Interviewer: Let's start with the surface the binder covers. The target is a transcriptional regulator of the AlpA family, from Eubacteriales, and the sequence may be only one domain of it. The binder is a nanobody, a single antibody domain that makes contact mainly through three loops: CDR1, CDR2 and CDR3. What does it sit on?

Designer: Mostly helices, with a few loops at the edge. The covered surface mixes greasy side chains with polar and charged ones, and it includes stretches of exposed backbone that can take hydrogen bonds. Everything we discuss, structures and binding outcomes alike, is computed from modeled complexes and not measured, so whether any of these designs really binds is unknown.

Interviewer: Here are the two starting sequences, each numbered straight along its chain.
Target: MKKSIYTSYDELPLLLNVKQLADLLGVSDSSVYELIQEDGFPSLRIGKRIVIPKEELRVWISARTKEVQ
Starting nanobody: QVQLVESGGGSVQAGGSLRLSCAASGSTSNVNAYGWFRQAPGKEREGVAALLVVFGITYYANSVKGRFTVSLDNAKNTVYLQMNSLKPEDTALYYCAAATPFRLRLLDPSAYDYWGQGTQVTVSA
Which contacts hold the starting complex together?

Designer: In CDR2, the binder's Val54 and Phe55 sit among the target's Tyr9, Leu12 and Leu24, and Phe55 also reaches Leu57, Arg58 and Ile61. Tyr59 lies by Thr65, Lys66 and Gln69. In CDR3, Phe102 meets Leu25, Ile61 and Thr65, while Leu104, Leu106 and Leu107 each make a backbone hydrogen bond to Gln69. In CDR1, Asn32 bonds to the backbone of Leu25.

Interviewer: I'll call the running best "the parent"; for now that is the starting design. The first edit is Thr100Leu, in CDR3. Thr100 only grazes the target's Leu25 and Gly26. I only have budget for mutants that improve binding. Does this one qualify?

Designer: It doesn't; predicted binding is flat, and the parent stays as it was. Leu100 still just brushes Leu25. The likely reason is that a larger greasy side chain gains nothing where it finds so little to rest against.

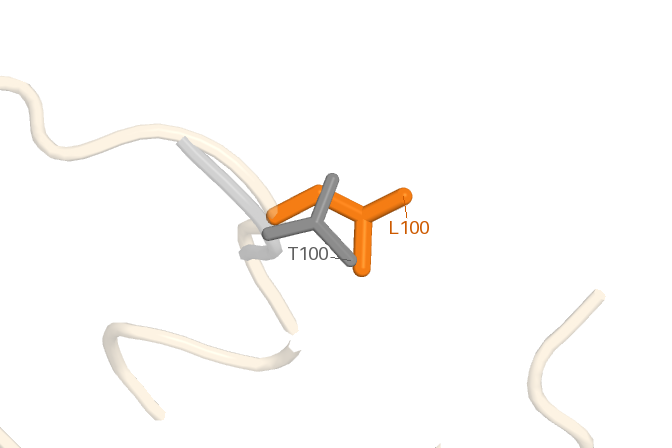
Close-up of Thr100Leu, with the old side chain in gray and the new one in orange; target residues are blue in these close-ups, but none is close enough to be drawn here. In every panel, a dashed line is a polar contact in that particular model; a bond that most other predictions lack is treated as absent in the text.

Interviewer: Next is Leu104Phe, also in CDR3. Leu104 lies against the target's Arg64, and its backbone bonds to Gln69. True or false: relative to the parent, this edit favors binding to the target.

Designer: True, as a prediction. The mutant becomes the new parent. Phe104 keeps the backbone bond to Gln69 and now touches Leu35, Trp60, Arg64 and Thr65. Elsewhere, the binder's Asn74 loses its bond to the backbone of Thr7. The gain probably comes from a bigger, aromatic side chain covering more of a partly greasy surface.

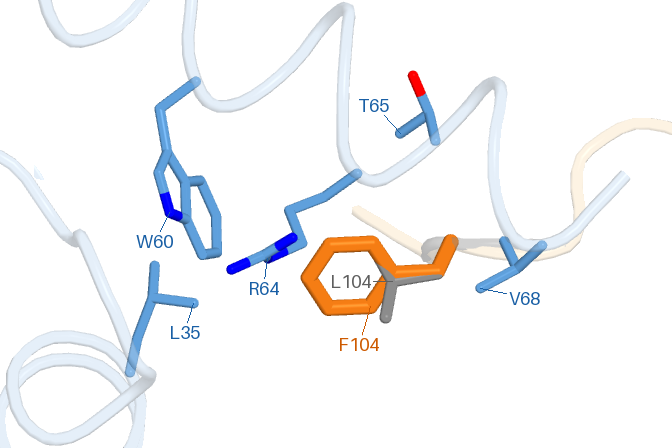
Close-up of Leu104Phe, with target residues Leu35, Trp60, Arg64, Thr65 and Val68.

Interviewer: Staying in CDR3, the edit is Leu106Pro. In the parent, Leu106 contributes a backbone hydrogen bond to the target's Gln69. Describe the binding consequence.

Designer: Decline, and the predicted drop is large, so the parent is unchanged. Pro106 touches Thr65 and Gln69, but the backbone bond is gone. Nearby, Tyr59 loses Lys66 and Gln69, and Phe102 loses Thr65. Proline is rigid and has less capacity for backbone hydrogen bonding, which probably suits this spot badly.

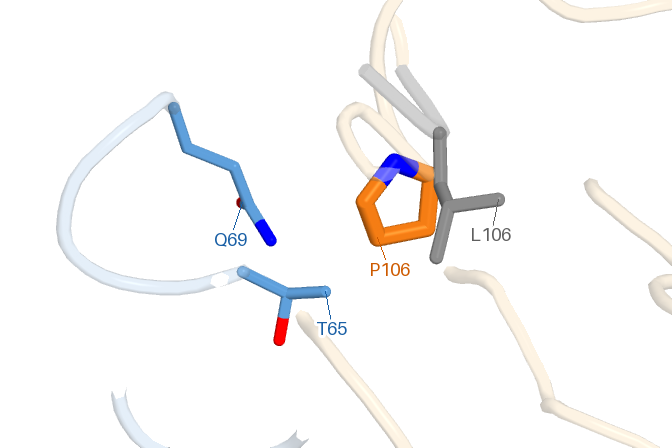
Close-up of Leu106Pro, with target residues Thr65 and Gln69.

Interviewer: Now CDR2, with Tyr59Phe. Tyr59 hydrogen-bonds to the target's Thr65 and also lies against Thr65, Lys66 and Gln69. Is this mutant worth a budget reserved for better binders?

Designer: No; binding is predicted to go down, and the parent stands. Phe59 still rests on Thr65 and Lys66, but it loses the hydrogen bond and the contact with Gln69. Val54 also lets go of Thr7. The two side chains differ only by tyrosine's hydroxyl, so the missing polar group is the likely cause.

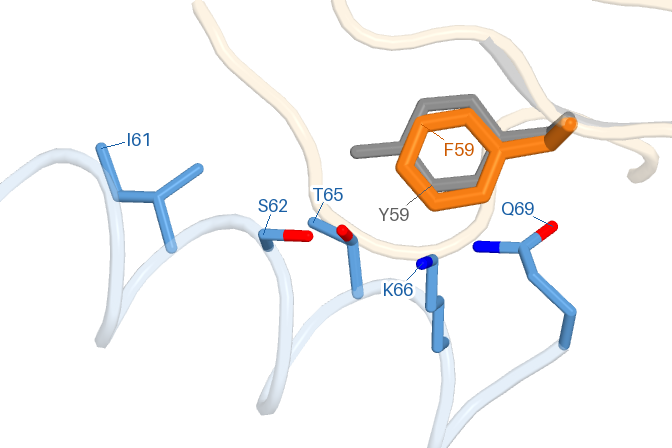
Close-up of Tyr59Phe, with target residues Ile61, Ser62, Thr65, Lys66 and Gln69.

Interviewer: Back to position 100, this time with Thr100Asp. In the current parent, Thr100 leans on the target's Met1. True or false: the edit favors binding.

Designer: False; it is predicted to disfavor binding, so it isn't carried forward. Asp100 gives up Met1 and merely skims Leu25, and Val54 loses Thr7 as well. An acidic side chain with no polar partner in the model probably pays a price for its charge and gets nothing back.

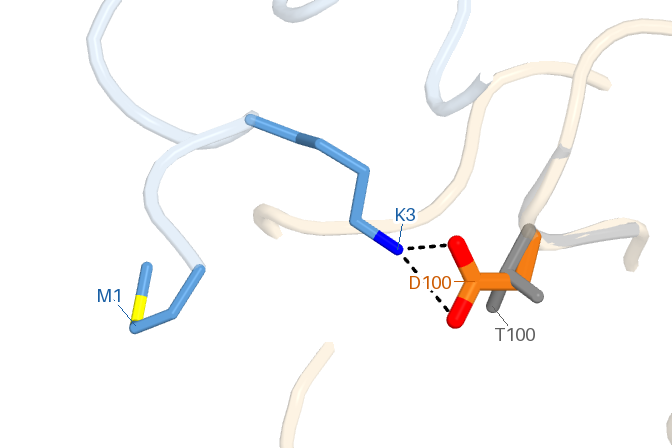
Close-up of Thr100Asp, with target residues Met1 and Lys3.

Interviewer: Next, Arg105Leu in CDR3. Arg105 uses its side chain to hydrogen-bond to the backbone of the target's Val68. A verdict on the consequence?

Designer: Decline, according to the prediction, and the parent stays. Leu105 settles against Val68 but cannot make that bond. Asn74 regains its bond to the backbone of Thr7, while Tyr59 loses Gln69. Replacing a polar, charged side chain with a purely greasy one probably costs more here than the new contact returns.

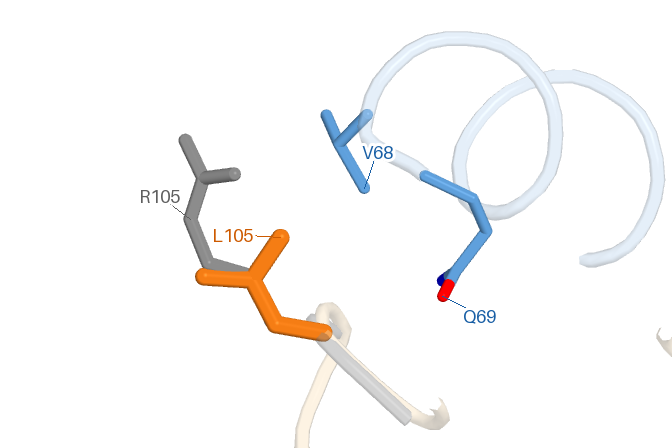
Close-up of Arg105Leu, with target residues Val68 and Gln69.

Interviewer: On to CDR1 and Asn32Arg. In the parent, the Asn32 side chain hydrogen-bonds to the backbone of the target's Leu24 and Leu25, and it also rests on Leu25. Does the mutant earn a place in a budget meant only for improvements?

Designer: It qualifies; binding is predicted to go up, and this becomes the new parent, on top of Leu104Phe. Arg32 bonds to the backbone of Asp23 and Leu24 and touches Ser4, Leu25 and Gly26. The longer side chain probably helps by spanning more of the surface while still hydrogen-bonding to exposed backbone.

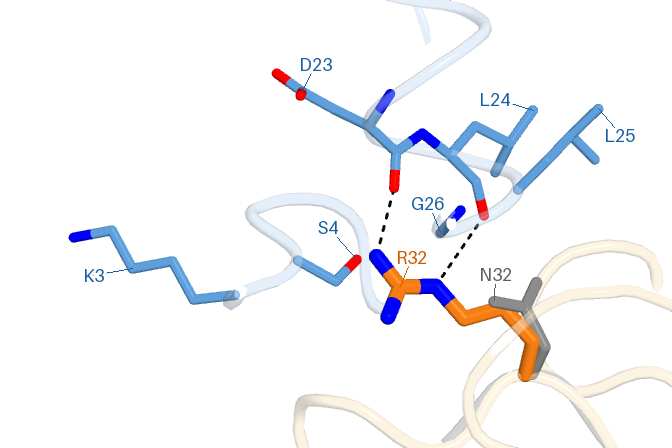
Close-up of Asn32Arg, with target residues Lys3, Ser4, Asp23, Leu24, Leu25 and Gly26.

Interviewer: In CDR2, the edit is Ile57Phe. Ile57 touches just one target residue, Ser62. True or false: relative to the parent, it favors binding.

Designer: True, on the model's account, and it joins Leu104Phe and Asn32Arg in the new parent. Phe57 keeps Ser62 and adds Arg58 and Ile61. As an inference, the larger aromatic ring fills space that isoleucine leaves open beside that helix.

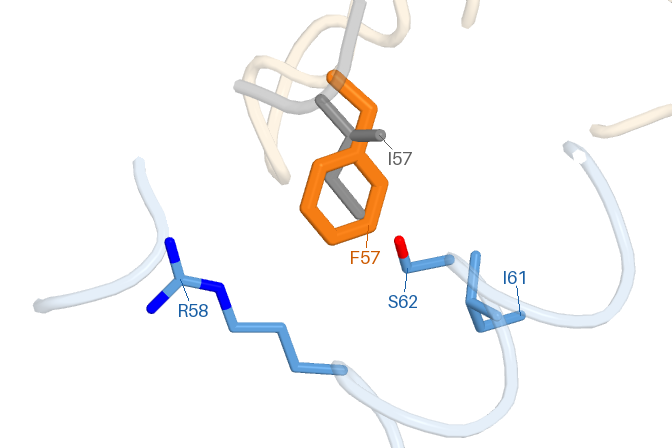
Close-up of Ile57Phe, with target residues Arg58, Ile61 and Ser62.

Interviewer: Phe102Gly, in CDR3. Phe102 sits against the target's Leu25, Ile61 and Thr65, and its backbone exchanges a hydrogen bond with that of Leu25. What is the consequence?

Designer: Decline, and a large one by prediction; the parent is kept. The model doesn't settle on a trustworthy placement for this mutant, so there are no new contacts to interpret. Glycine has no side chain to replace the greasy contacts, and that loss is the likeliest explanation.

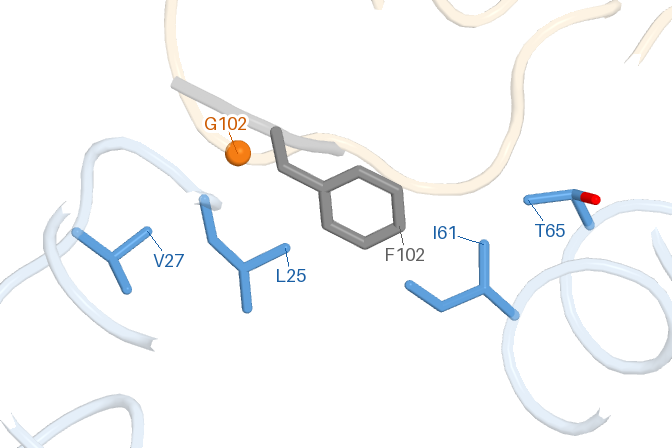
Close-up of Phe102Gly, with target residues Leu25, Val27, Ile61 and Thr65.

Interviewer: Its neighbor is next: Pro101Arg. Pro101 lies at the fringe, just grazing the target's Leu25, Gly26 and Val27. Would you spend improvement-only money on it?

Designer: I wouldn't; binding is predicted to be flat, and the parent doesn't change. Arg101 skims the same three residues just as lightly. The added length and charge apparently find no partner, which would explain why so large a swap matters so little.

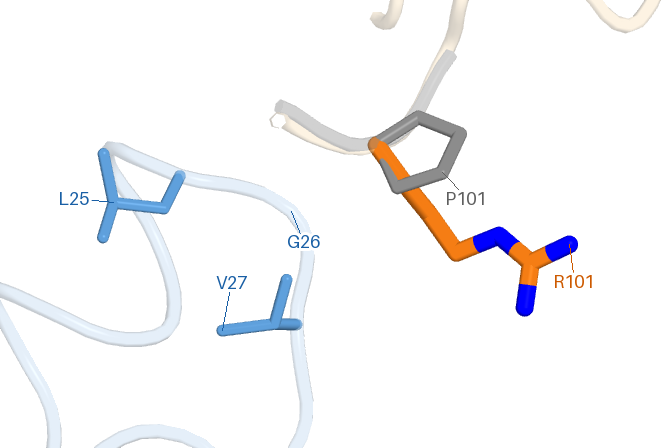
Close-up of Pro101Arg, with target residues Leu25, Gly26 and Val27.

Interviewer: Position 100 again, now Thr100Asn. In this parent, Thr100 has only slight contact with the target's Leu25 and Gly26. True or false: the edit favors binding.

Designer: False; the prediction is weaker binding, and the parent holds. Asn100 lightly meets Met1, Lys2 and Gly26. Pro101 gains Gly26 and Val27, but Tyr59 loses Lys66 and Phe104 loses Leu35. Like aspartate, asparagine adds polarity without a hydrogen bond to show for it, which may be the problem, though such faint contacts don't prove it.

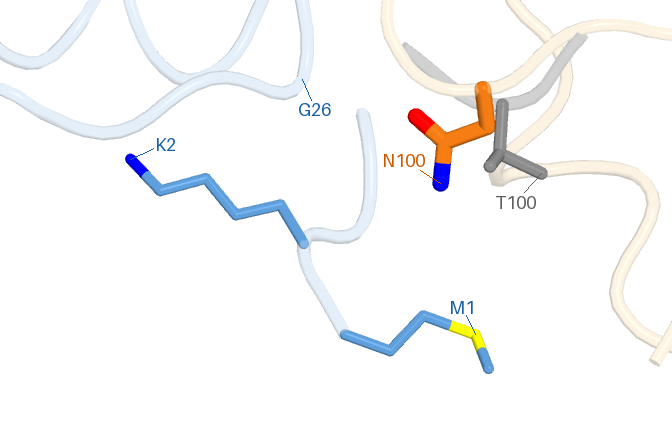
Close-up of Thr100Asn, with target residues Met1, Lys2 and Gly26.

Interviewer: In CDR2, Phe55Tyr. Phe55 is surrounded by the target's Tyr9, Leu24, Leu57, Arg58 and Ile61. Give me the consequence.

Designer: Decline, with a large predicted loss, so the parent remains. Tyr55 holds on to Tyr9, Leu57, Arg58 and Ile61 and picks up Leu12, but it drops Leu24. Tyr59 also loses Lys66. A hydroxyl placed among mostly greasy neighbors is a plausible cause, yet the contacts alone don't explain so big a fall.

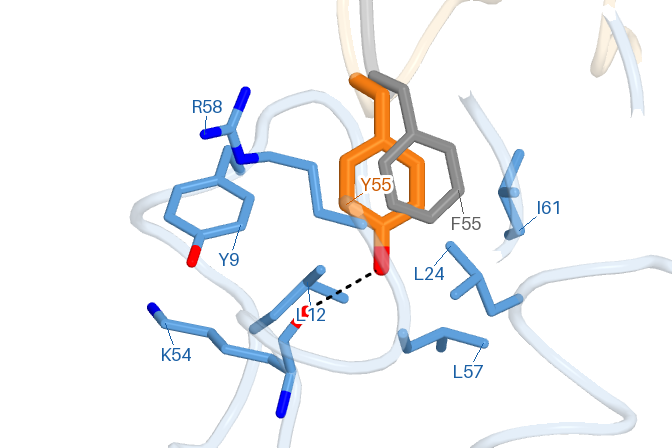
Close-up of Phe55Tyr, with target residues Tyr9, Leu12, Leu24, Lys54, Leu57, Arg58 and Ile61.

Interviewer: The same position, with Phe55Leu. The parent's phenylalanine has the five neighbors we just listed. Does this mutant qualify as an improvement?

Designer: It doesn't; binding is predicted to go down, and the edit is dropped. Leu55 reaches only Tyr9 and Ile61. Leu106 gains Thr65, but Phe57 loses Ile61, and Tyr59 loses both its bond to Thr65 and its contact with Gln69. Leucine is greasy but smaller and not aromatic, so it probably fills the site poorly.

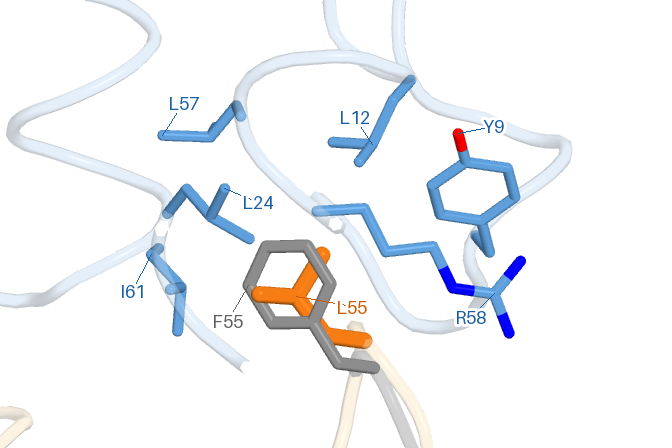
Close-up of Phe55Leu, with target residues Tyr9, Leu12, Leu24, Leu57, Arg58 and Ile61.

Interviewer: Arg32Asn puts the original CDR1 residue back. In the parent, Arg32 hydrogen-bonds to the backbone of the target's Lys2, Asp23 and Leu24, and touches Ser4, Leu25 and Gly26. True or false: the reversal favors binding.

Designer: False; it is predicted to disfavor binding, and Arg32 stays. Asn32 keeps only Leu25, through a bond to its backbone and contact with its side chain. This mirrors the earlier swap, now with Phe57 present, and again suggests that the shorter side chain reaches too little.

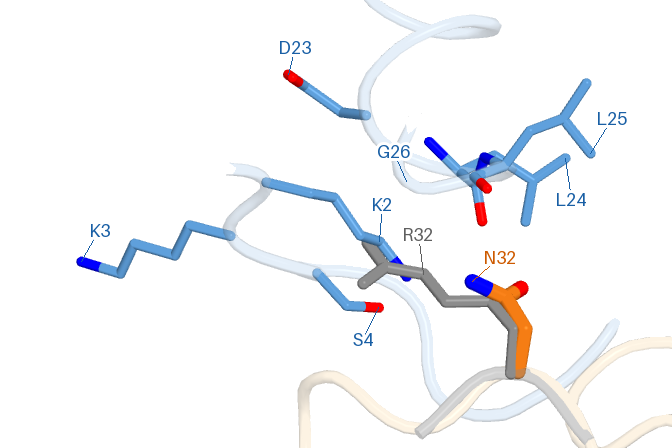
Close-up of Arg32Asn, with target residues Lys2, Lys3, Ser4, Asp23, Leu24, Leu25 and Gly26.

Interviewer: Also in CDR1, Ser29Asn. Ser29 just meets the target's Ser4. Your one word?

Designer: None: no change in binding is predicted, and the parent is kept. Asn29 rests on Lys3, while Val54 loses Leu12. A small gain and a small loss may cancel out, though that is a guess.

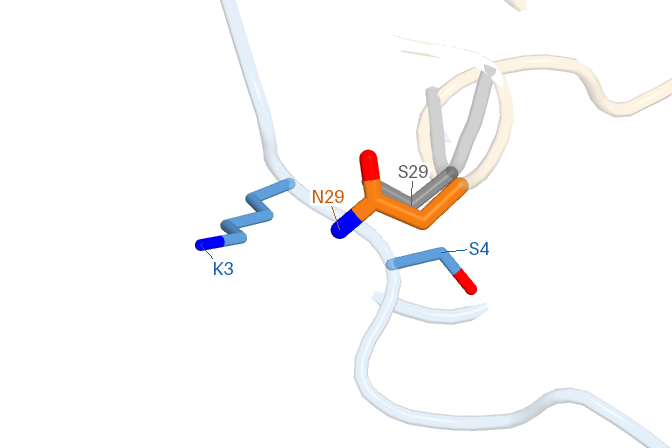
Close-up of Ser29Asn, with target residues Lys3 and Ser4.

Interviewer: Val54Tyr, in CDR2. Val54 nestles among the target's Tyr6, Thr7, Ser8, Leu12 and Leu24, and its backbone pairs with that of Tyr9. Is this one for the improvements-only budget?

Designer: No; the prediction is weaker binding, and the parent stands. Tyr54 retains only Leu24, and the backbone pairing with Tyr9 disappears. Arg32 gains Leu24 and Phe55 gains Leu25, but Tyr59 loses Lys66. Tyrosine is probably too bulky for a spot that valine fits.

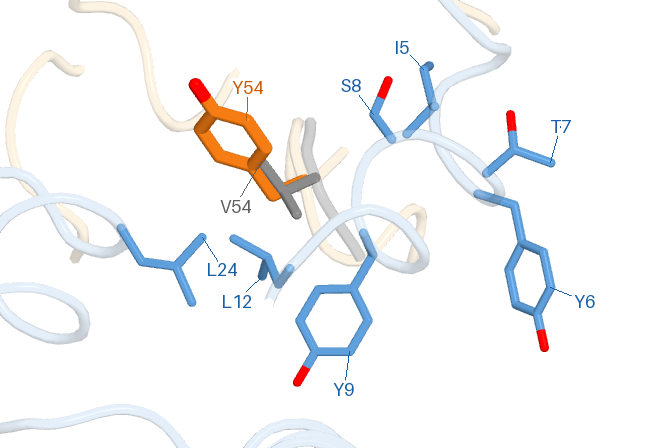
Close-up of Val54Tyr, with target residues Ile5, Tyr6, Thr7, Ser8, Tyr9, Leu12 and Leu24.

Interviewer: Position 32 once more, with Arg32Pro. The parent's arginine has the same bonds and neighbors as before. True or false: proline favors binding.

Designer: False; binding is predicted to fall a long way, and the parent is unchanged. Pro32 only brushes Leu24 and Leu25, and every side-chain hydrogen bond is lost. Tyr59 also loses Lys66, and Phe102 loses Ile61. Proline's short, nonpolar side chain can't replace what arginine does, which is the probable reason.

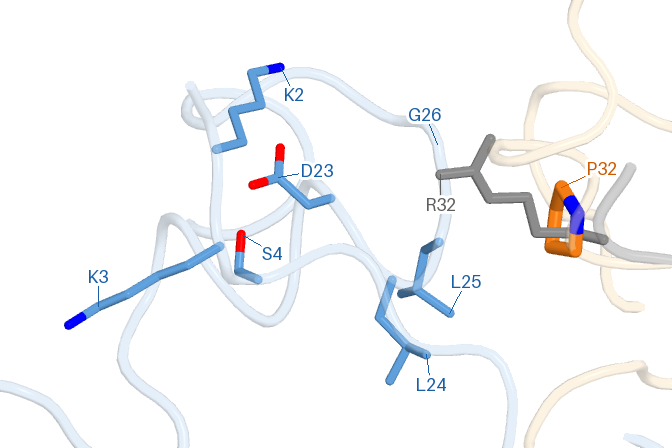
Close-up of Arg32Pro, with target residues Lys2, Lys3, Ser4, Asp23, Leu24, Leu25 and Gly26.

Interviewer: And Ser29Gly, where serine has that same slight contact with the target's Ser4. What is the consequence?

Designer: None, by prediction; the parent stays. Gly29 still grazes Ser4, and Val54 loses Leu12. Serine's side chain does little here, so removing it probably costs little.

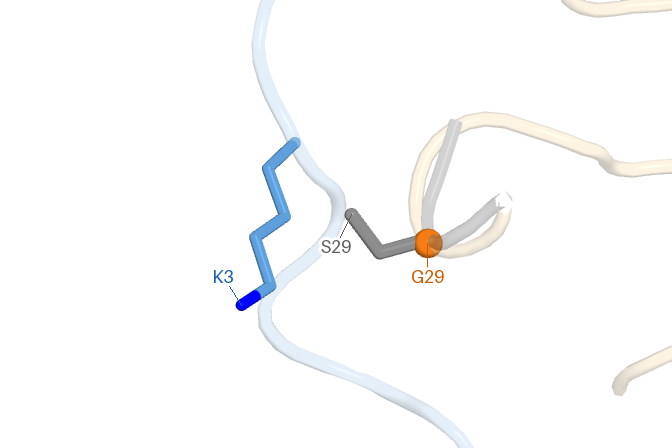
Close-up of Ser29Gly, with target residue Lys3.

Interviewer: That was the last edit. Where does the parent end up?

Designer: The overall best is the starting design with Leu104Phe/Asn32Arg/Ile57Phe, and it is predicted to bind far better than the start.
Final nanobody: QVQLVESGGGSVQAGGSLRLSCAASGSTSNVRAYGWFRQAPGKEREGVAALLVVFGFTYYANSVKGRFTVSLDNAKNTVYLQMNSLKPEDTALYYCAAATPFRFRLLDPSAYDYWGQGTQVTVSA

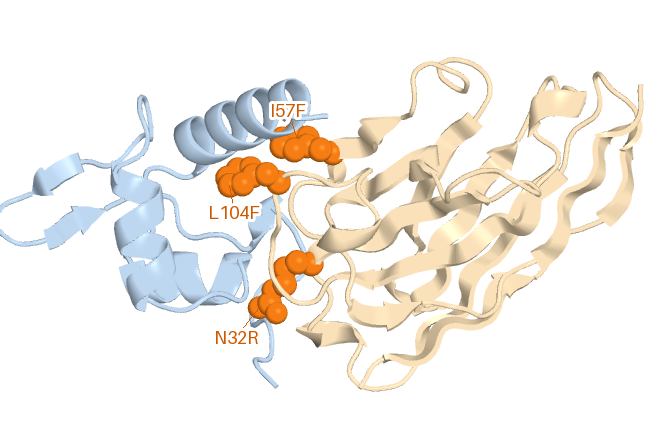
The whole final complex, with the target in pale blue, the binder in pale orange, and the side chains that differ from the start as orange spheres.

Interviewer: So what does this target want from a binder?

Designer: The predictions favor aromatic, greasy side chains along the helical surface. Phe55 is the most exacting: tyrosine and leucine both lose, so it seems to need size without added polarity. Phenylalanine beats the smaller greasy residue at both 57 and 104. Phe102 also matters, though glycine is the only replacement tried there.

Around those, the model favors side chains that can hydrogen-bond. Position 32 wants a long one that reaches exposed backbone: arginine beats asparagine in both directions, and proline is much worse. Arg105 and Tyr59 each appear to earn their place through a polar group that the greasy replacement lacks. Position 54 wants something compact like valine, not tyrosine, and position 106 should keep its backbone free to bond with Gln69, so avoid proline.

The fringe is more forgiving. Position 29 accepts asparagine or glycine, and 101 accepts arginine, with no predicted gain. Position 100 tolerates leucine, but aspartate and asparagine both lose, so avoid adding polarity there without a partner for it.